# Fitting a nanobody to a DUF192 protein

How can a binder cover greasy side chains while accommodating the charges beside them? That is the problem at this site on a DUF192 domain-containing protein from Alcaligenaceae, where loops and helices mix aromatic and aliphatic residues with acids and bases.

Target sequence: MGGHPVQAEYAATPEALREGLMHRTALAADAGMLFELGEPDIHCFWMKNTLIPLSIAFIGRDGRIVDIQDMQPRSLEPHCPTAPATQALEMNQGWFARAGVRAGDRVTR

Starting nanobody: QLQLVESGGGLVQAGGSMRLSCAASRNIDGYNMGWHRQAPGKQRELVAKIVLEKIIYADSVKGRFTISRDNTKNTVYLQMNSLKVEDTAVYYCAASRDLPIDYYWGQGTQVTVSS

Co-folded model of the target and the binder:
């Protein structure tokens, strides 16, 4: 991720996608979760049952970040990408800013 | 199970208009409704989507296509104006809810724009 290593759990099954980072009380500084969303679409996320503040980066079909949003714990406010995304990466809130990662950056595995 | 059935497709000359309908088998309140299309040899792409109260269009159709919904009829529409040959595709209605895995797709309706 922009030259910064990330230790991301991978969510691709229906169960993993539904669970996400719910109920976690902490997340290591460079740990996160990469969601495989499949179809390019406006996939909205919320923080229902999520206890820690996160940031989400929506990633388009071309592997570039569409946008990055901060999300508040336990909020039902939906967070939707501004353009279709095929993946999303959740990290501790502020991680992308500290890493200098912004919209347009390419994400590599 | 939510079933979606598209109708209204067919042949139209470039510059013409066409209205697609998507009838749902049950109440669509709470669903994010959208239209996707797949042209021959291409990947399926989002055309228009109603996300909560916001409407999003692909750049290629902005100003020409209008998505709308009528929850009393459980129907979503796509009004397509100023059609171009490039708009030729199978158009699919899609519905989603809460999580990315809760997707429902229609069977598709063919739209063919002749020059």

All structures and effects here are computational: prediction, not an assay, decides each outcome. Numbering runs sequentially along each chain, without an antibody scheme. Every mutation is in the binder, whose variable loops are called CDR1, CDR2 and CDR3.

## Asp102 to Tyr

This CDR3 mutation is predicted to strengthen binding greatly. The starting design has no reliable placement, whereas the mutant docks with Tyr102 grazing target Asp41. Removing an acid near another acid may relieve repulsion, but so faint a contact explains little. The mutant becomes the best design so far.

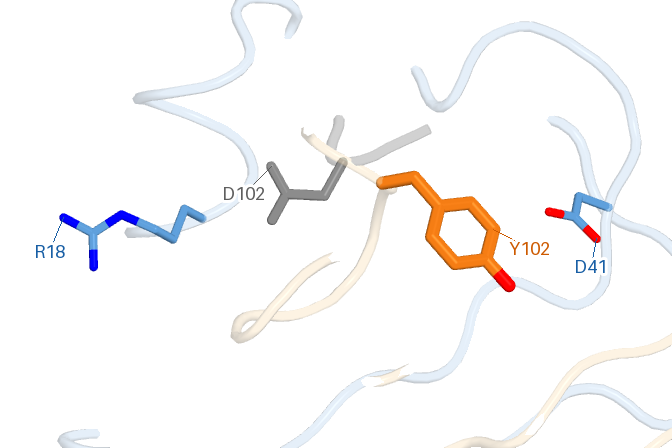
Asp102 to Tyr, with the old side chain gray, the new one orange, and target Arg18 and Asp41 blue. Dashes in these pictures mark polar contacts in a single prediction; the text goes by what most predictions agree on, which may be fewer bonds.

## Arg97 to Glu, Ile101 to Val, Tyr102 to Asp

Predicted binding is essentially unchanged, so these CDR3 mutations are not kept. Glu97 gains a backbone hydrogen bond to target Lys48, while the smaller Val101 keeps target Leu17 but loses Pro14. Contacts also shift elsewhere, with binder Lys49 losing its salt bridge to target Asp41. Tyr102 appears dispensable in this combination.

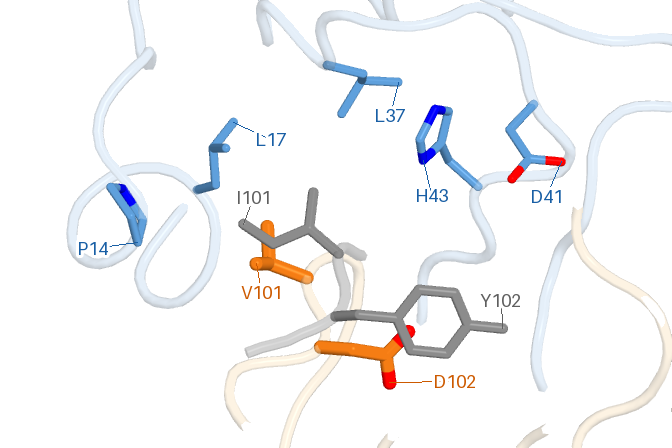
Ile101 to Val and Tyr102 to Asp, with target Pro14, Leu17 and Asp41.

## Lys54 to Glu, Asp98 to Asn, Tyr103 to Arg

Together, these are predicted to weaken binding sharply. Previously, CDR2's Lys54 lay against target Cys80, while in CDR3, Asp98 paired with target Lys48 and Tyr103 hydrogen-bonded to the backbone of target Pro14. The mutant cannot be placed reliably, and no single cause is isolated.

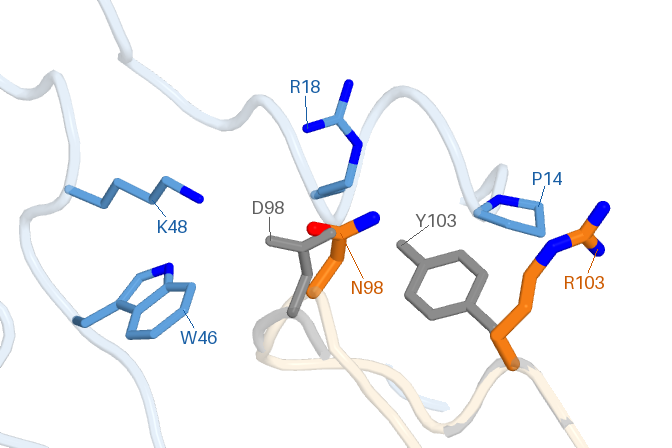
Asp98 to Asn and Tyr103 to Arg, overlaid on the earlier pose, with target Pro14, Arg18 and Lys48.

## Arg97 to Glu, Asp98 to Glu, Tyr103 to Arg

This CDR3 combination is predicted to strengthen binding and is carried forward. Glu98 preserves the salt bridge to target Lys48, and Glu97, like its predecessor, only brushes target Trp46. Arg103 gives up the hydrogen bond to target Pro14 and sits near the similarly charged target Arg18. These contacts do not explain the gain.

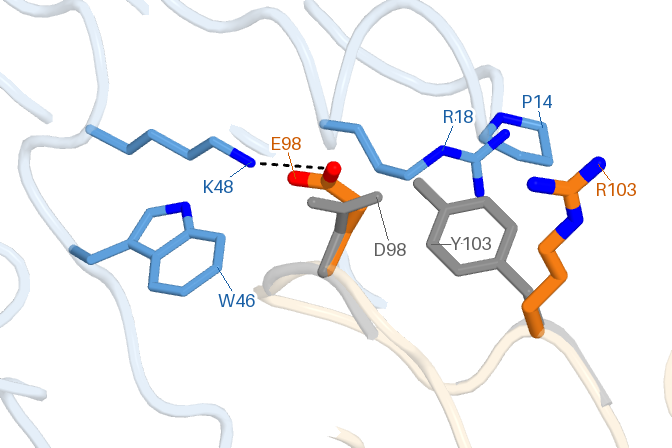
Asp98 to Glu and Tyr103 to Arg, with target Pro14, Arg18, Trp46 and Lys48.

## Val51 to Met, Leu52 to Trp, Lys54 to Ile

Binding is predicted to weaken greatly with these CDR2 mutations, and no dependable pose emerges. All three original residues touched target Pro78, with Val51 also meeting target Cys44 and Leu52 target Trp46. Methionine and tryptophan may crowd this patch.

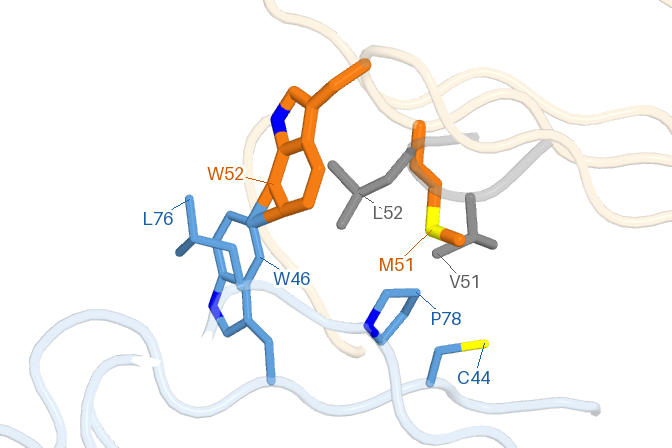
Leu52 to Trp and Val51 to Met, with target Cys44, Trp46 and Pro78.

## Asn32 to Leu, Met33 to Val, Leu52 to Gly

These mutations are predicted to strengthen binding, and the mutant becomes the best design so far. CDR1 positions 32 and 33 make no lasting target contact before or after. In CDR2, Gly52 leaves target Trp46 and only skims Pro78. Meanwhile, binder Ile101 gains target Arg18, and binder Glu98 loses its salt bridge. The loops may be settling differently, though no mutation can be credited alone.

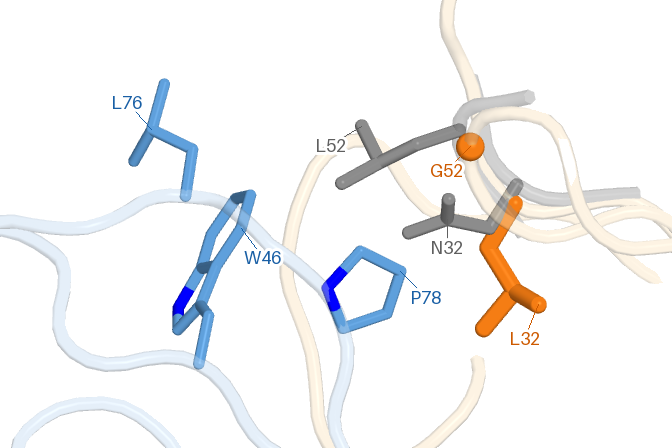
Leu52 to Gly and Asn32 to Leu, with target Trp46, Leu76 and Pro78.

## Lys49 to Asp, Pro100 to Glu, Arg103 to Asn

The prediction is much weaker binding, with no settled pose. CDR2's Lys49 paired with target Asp41, and CDR3's Pro100 nestled against target Leu17, Leu37 and Phe45. Acids plausibly suit neither place: one would face a like charge, the other a nonpolar surface.

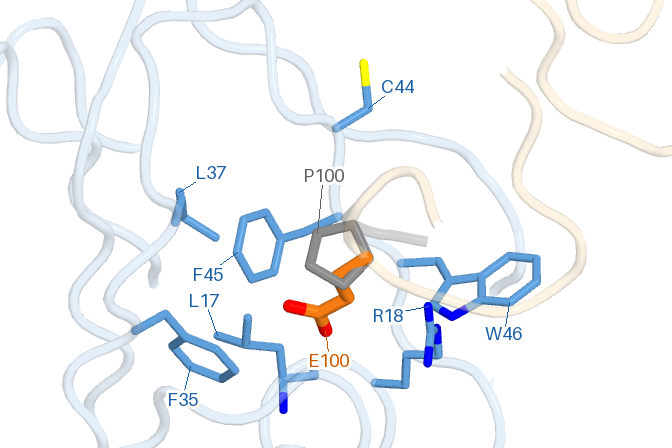
Pro100 to Glu, overlaid on the earlier pose, with target Leu17, Leu37 and Phe45.

## Gly52 to Met, Glu97 to Phe, Leu99 to Ala

This set is predicted to weaken binding severely. CDR3's Leu99 covered target Cys44, Phe45 and Trp46, whereas Ala99 meets target Arg18 instead. Met52 reaches target Trp46 and Pro78, and Phe97 grazes target Arg18, but binder Ile101 loses target Pro14 and Arg18. The added contacts apparently cannot replace the lost CDR3 packing.

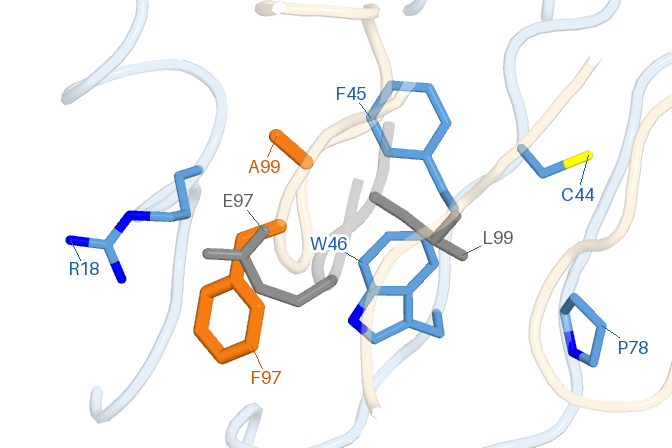
Leu99 to Ala and Glu97 to Phe, with target Arg18, Cys44, Phe45 and Trp46.

## Glu97 to Val, Leu99 to Tyr, Ile101 to Glu

Far weaker binding is predicted for this CDR3 mutant, whose placement is uncertain. Ile101 rested against target Pro14, Leu17 and Arg18. Glutamate could in principle pair with the arginine, but would cover the other two poorly, and tyrosine may not fit Leu99's space.

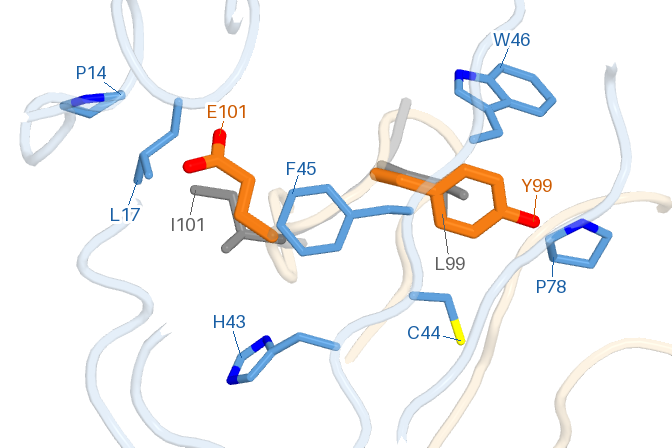
Leu99 to Tyr and Ile101 to Glu, with target Pro14, Leu17, Phe45 and Trp46.

## Lys49 to Tyr

On its own, this CDR2 mutation is predicted to weaken binding greatly, leaving no reliable pose. Lysine supplied a salt bridge to target Asp41 and a hydrogen bond to the backbone of target Ile42. A neutral ring cannot replace that charge, suggesting that Lys49 is a polar anchor.

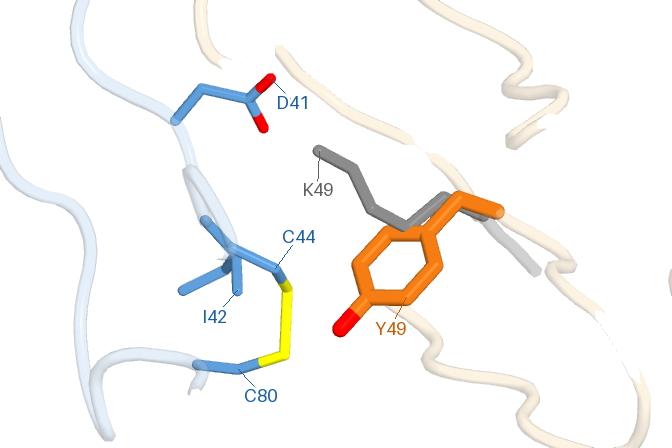
Lys49 to Tyr, overlaid on the earlier pose, with target Asp41 and Ile42.

## Leu32 to Phe, Glu98 to Asp, Arg103 to Trp

Here binding is predicted to weaken sharply. Phe32 reaches target Trp46 from CDR1, Asp98 leaves that residue and forms a salt bridge with target Arg18, and Trp103 spreads over target Pro14, Glu15 and Arg18. Binder Ile101 loses that arginine, but the contacts offer no clear explanation for so large a drop.

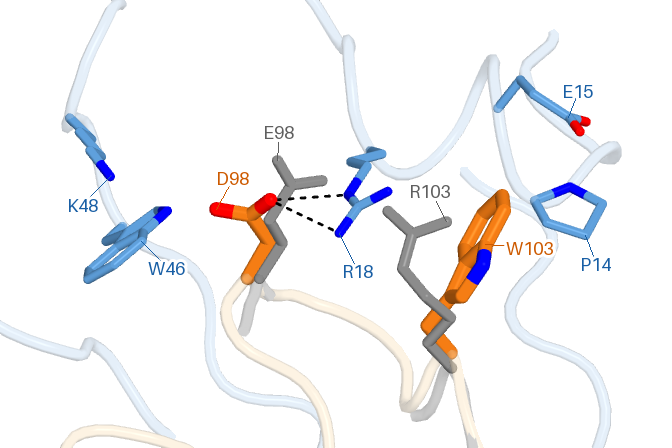
Glu98 to Asp and Arg103 to Trp, with target Pro14, Glu15, Arg18 and Trp46.

## Leu99 to Tyr, Pro100 to Val, Arg103 to Trp

These CDR3 mutations are predicted to weaken binding greatly, and the mutant docks unconvincingly. Leu99 and Pro100 both met target Phe45, with Pro100 also making a backbone hydrogen bond to target His43. Valine is nonpolar but lacks proline's ring, which may hold the loop in shape.

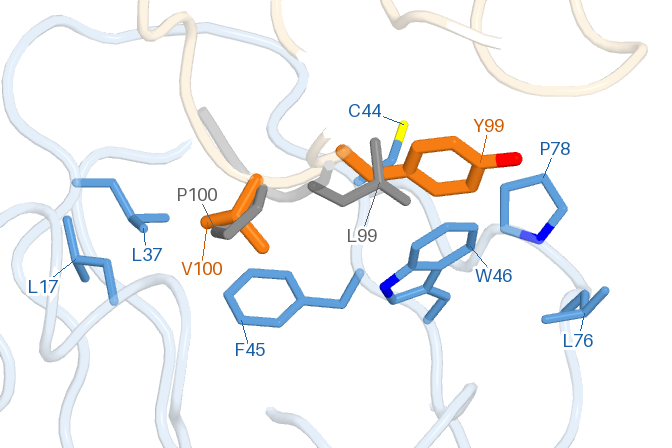
Leu99 to Tyr and Pro100 to Val, with target Leu17, Leu37, Phe45 and Trp46.

## Ile101 to Tyr

A large loss in predicted binding follows this single CDR3 mutation. Tyr101 keeps target Pro14 but loses Leu17 and Arg18. Its neighbor Pro100 loses target Leu37 and the hydrogen bond to target His43, suggesting that the larger ring displaces the loop. Binder Glu98 regains its salt bridge to target Lys48, without rescuing the mutant.

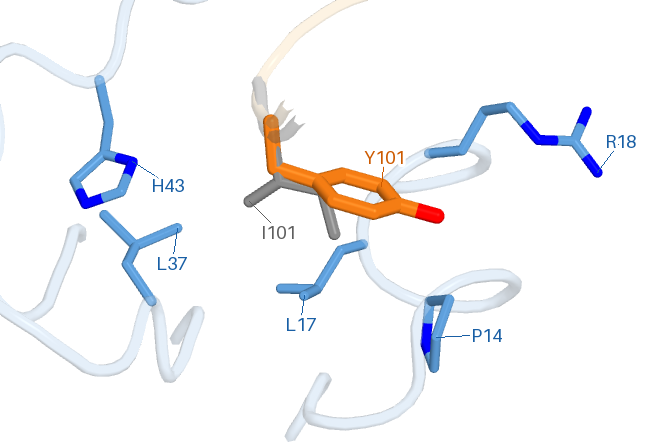
Ile101 to Tyr, with target Pro14, Leu17, Arg18, Leu37 and His43.

## Leu99 to Tyr, Pro100 to Trp, Arg103 to Gln

This trio is predicted to weaken binding severely, with no trustworthy placement. Leu99 and Pro100 fitted against the nonpolar surface around target Phae45, which two aromatics probably overfill. Any benefit from removing Arg103's charge near target Arg18 is hidden.

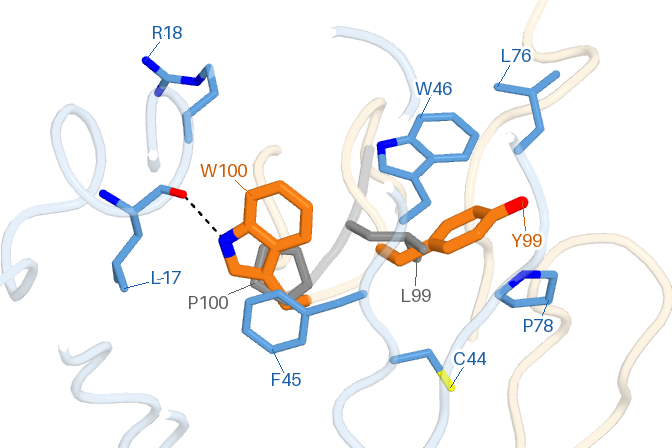
Pro100 to Trp and Leu99 to Tyr, with target Leu17, Cys44, Phe45 and Trp46.

## Glu97 to Trp, Leu99 to Trp, Pro100 to Leu

Much weaker binding is predicted, and the pose is unresolved. Glu97 only brushed target Trp46, but Leu99 and Pro100 were central to CDR3's packing. All the replacements are hydrophobic, so shape seems to matter as well as greasiness.

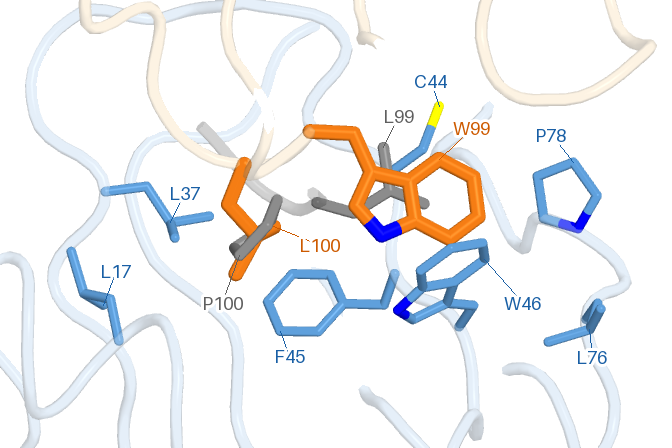
Leu99 to Trp and Pro100 to Leu, with target Leu17, Leu37, Phe45 and Trp46.

## Lys49 to Arg, Glu98 to Phe, Leu99 to Val

The combination is predicted to weaken binding greatly and yields no dependable pose. Arginine keeps the charge that paired with target Asp41 but alters its geometry, Phe98 removes an acid beside target Arg18, and valine shortens the reach toward target Phae45. Any of these could contribute.

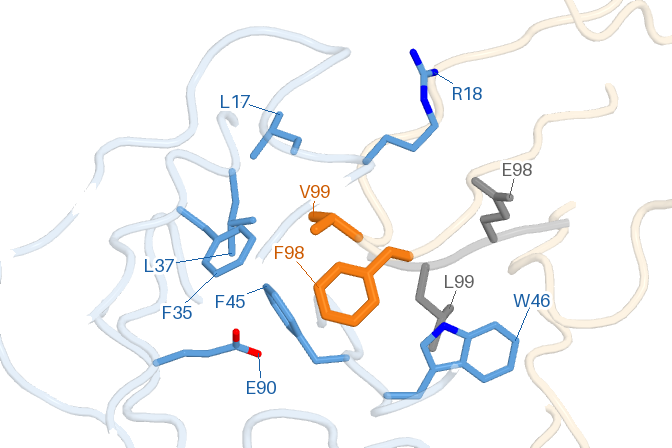
Leu99 to Val and Glu98 to Phe, with target Arg18, Phe45 and Trp46.

## Val51 to Phe, Glu98 to Phe, Arg103 to Tyr

Against the best design so far, binding is predicted to weaken sharply. In CDR2, Phe51 trades target Cys44 for Trp46. In CDR3, Phe98 loses target Trp46 and Ile101 loses target Arg18, although Tyr103 hydrogen-bonds to the backbone of target Pro14. The added rings may shift the fit.

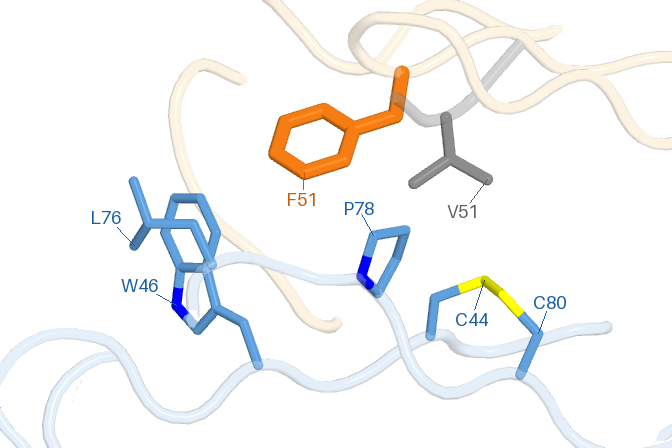
Val51 to Phe, with target Cys44, Trp46 and Pro78.

## What this target wants from a binder

The best design overall combines Asp102 to Tyr with two later sets: Arg97 to Glu, Asp98 to Glu and Tyr103 to Arg, then Asn32 to Leu, Met33 to Val and Leu52 to Gly. It has a confidently modelled interface and is predicted to bind far more strongly than the start.

Final nanobody: QLQLVESGGGLVQAGGSMRLSCAASRNIDGYLVGWHRQAPGKQRELVAKIVGEKIIYADSVKGRFTISRDNTKNTVYLQMNSLKVEDTAVYYCAASEELPIYRYWGQGTQVTVSS

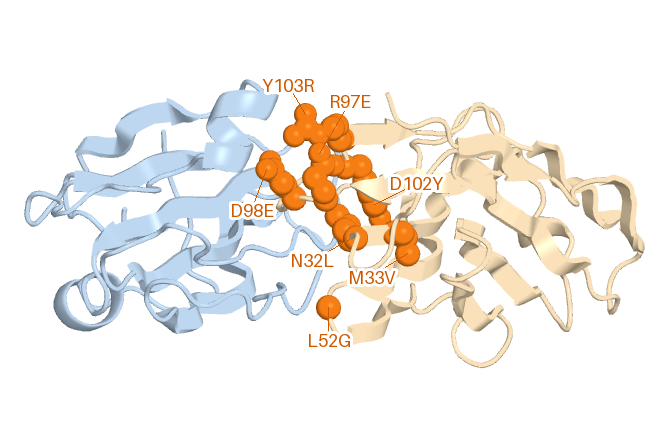
The final complex, with the target pale blue, the binder pale orange, and side chains that differ from the start as orange spheres.

The predictions favor a compact, nonpolar stretch in CDR3: Leu99 against target Cys44, Phe45 and Trp46; Pro100 against target Leu17, Leu37 and Phe45; and Ile101 against target Pro14, Leu17 and Arg18. Of these, only Ile101 is tested alone. Beside them, binder Glu98 lies along target Arg18 and Trp46.

They also favor lysine at binder position 49, facing target Asp41 and the Ile42 backbone. Binder Val51, Lys54 and Ile56 extend the packing over target Ile42, Cys44, Pro78 and Cys80. Framework Gln43 and Arg44, never mutated here, add polar links to target Arg61 and Glu39 respectively.

The predictions argue against aromatic bulk at binder positions 99 to 101, shrinking Leu99, adding acids to that stretch, or replacing Lys49. Extra contacts elsewhere do not appear to repay disturbing this core.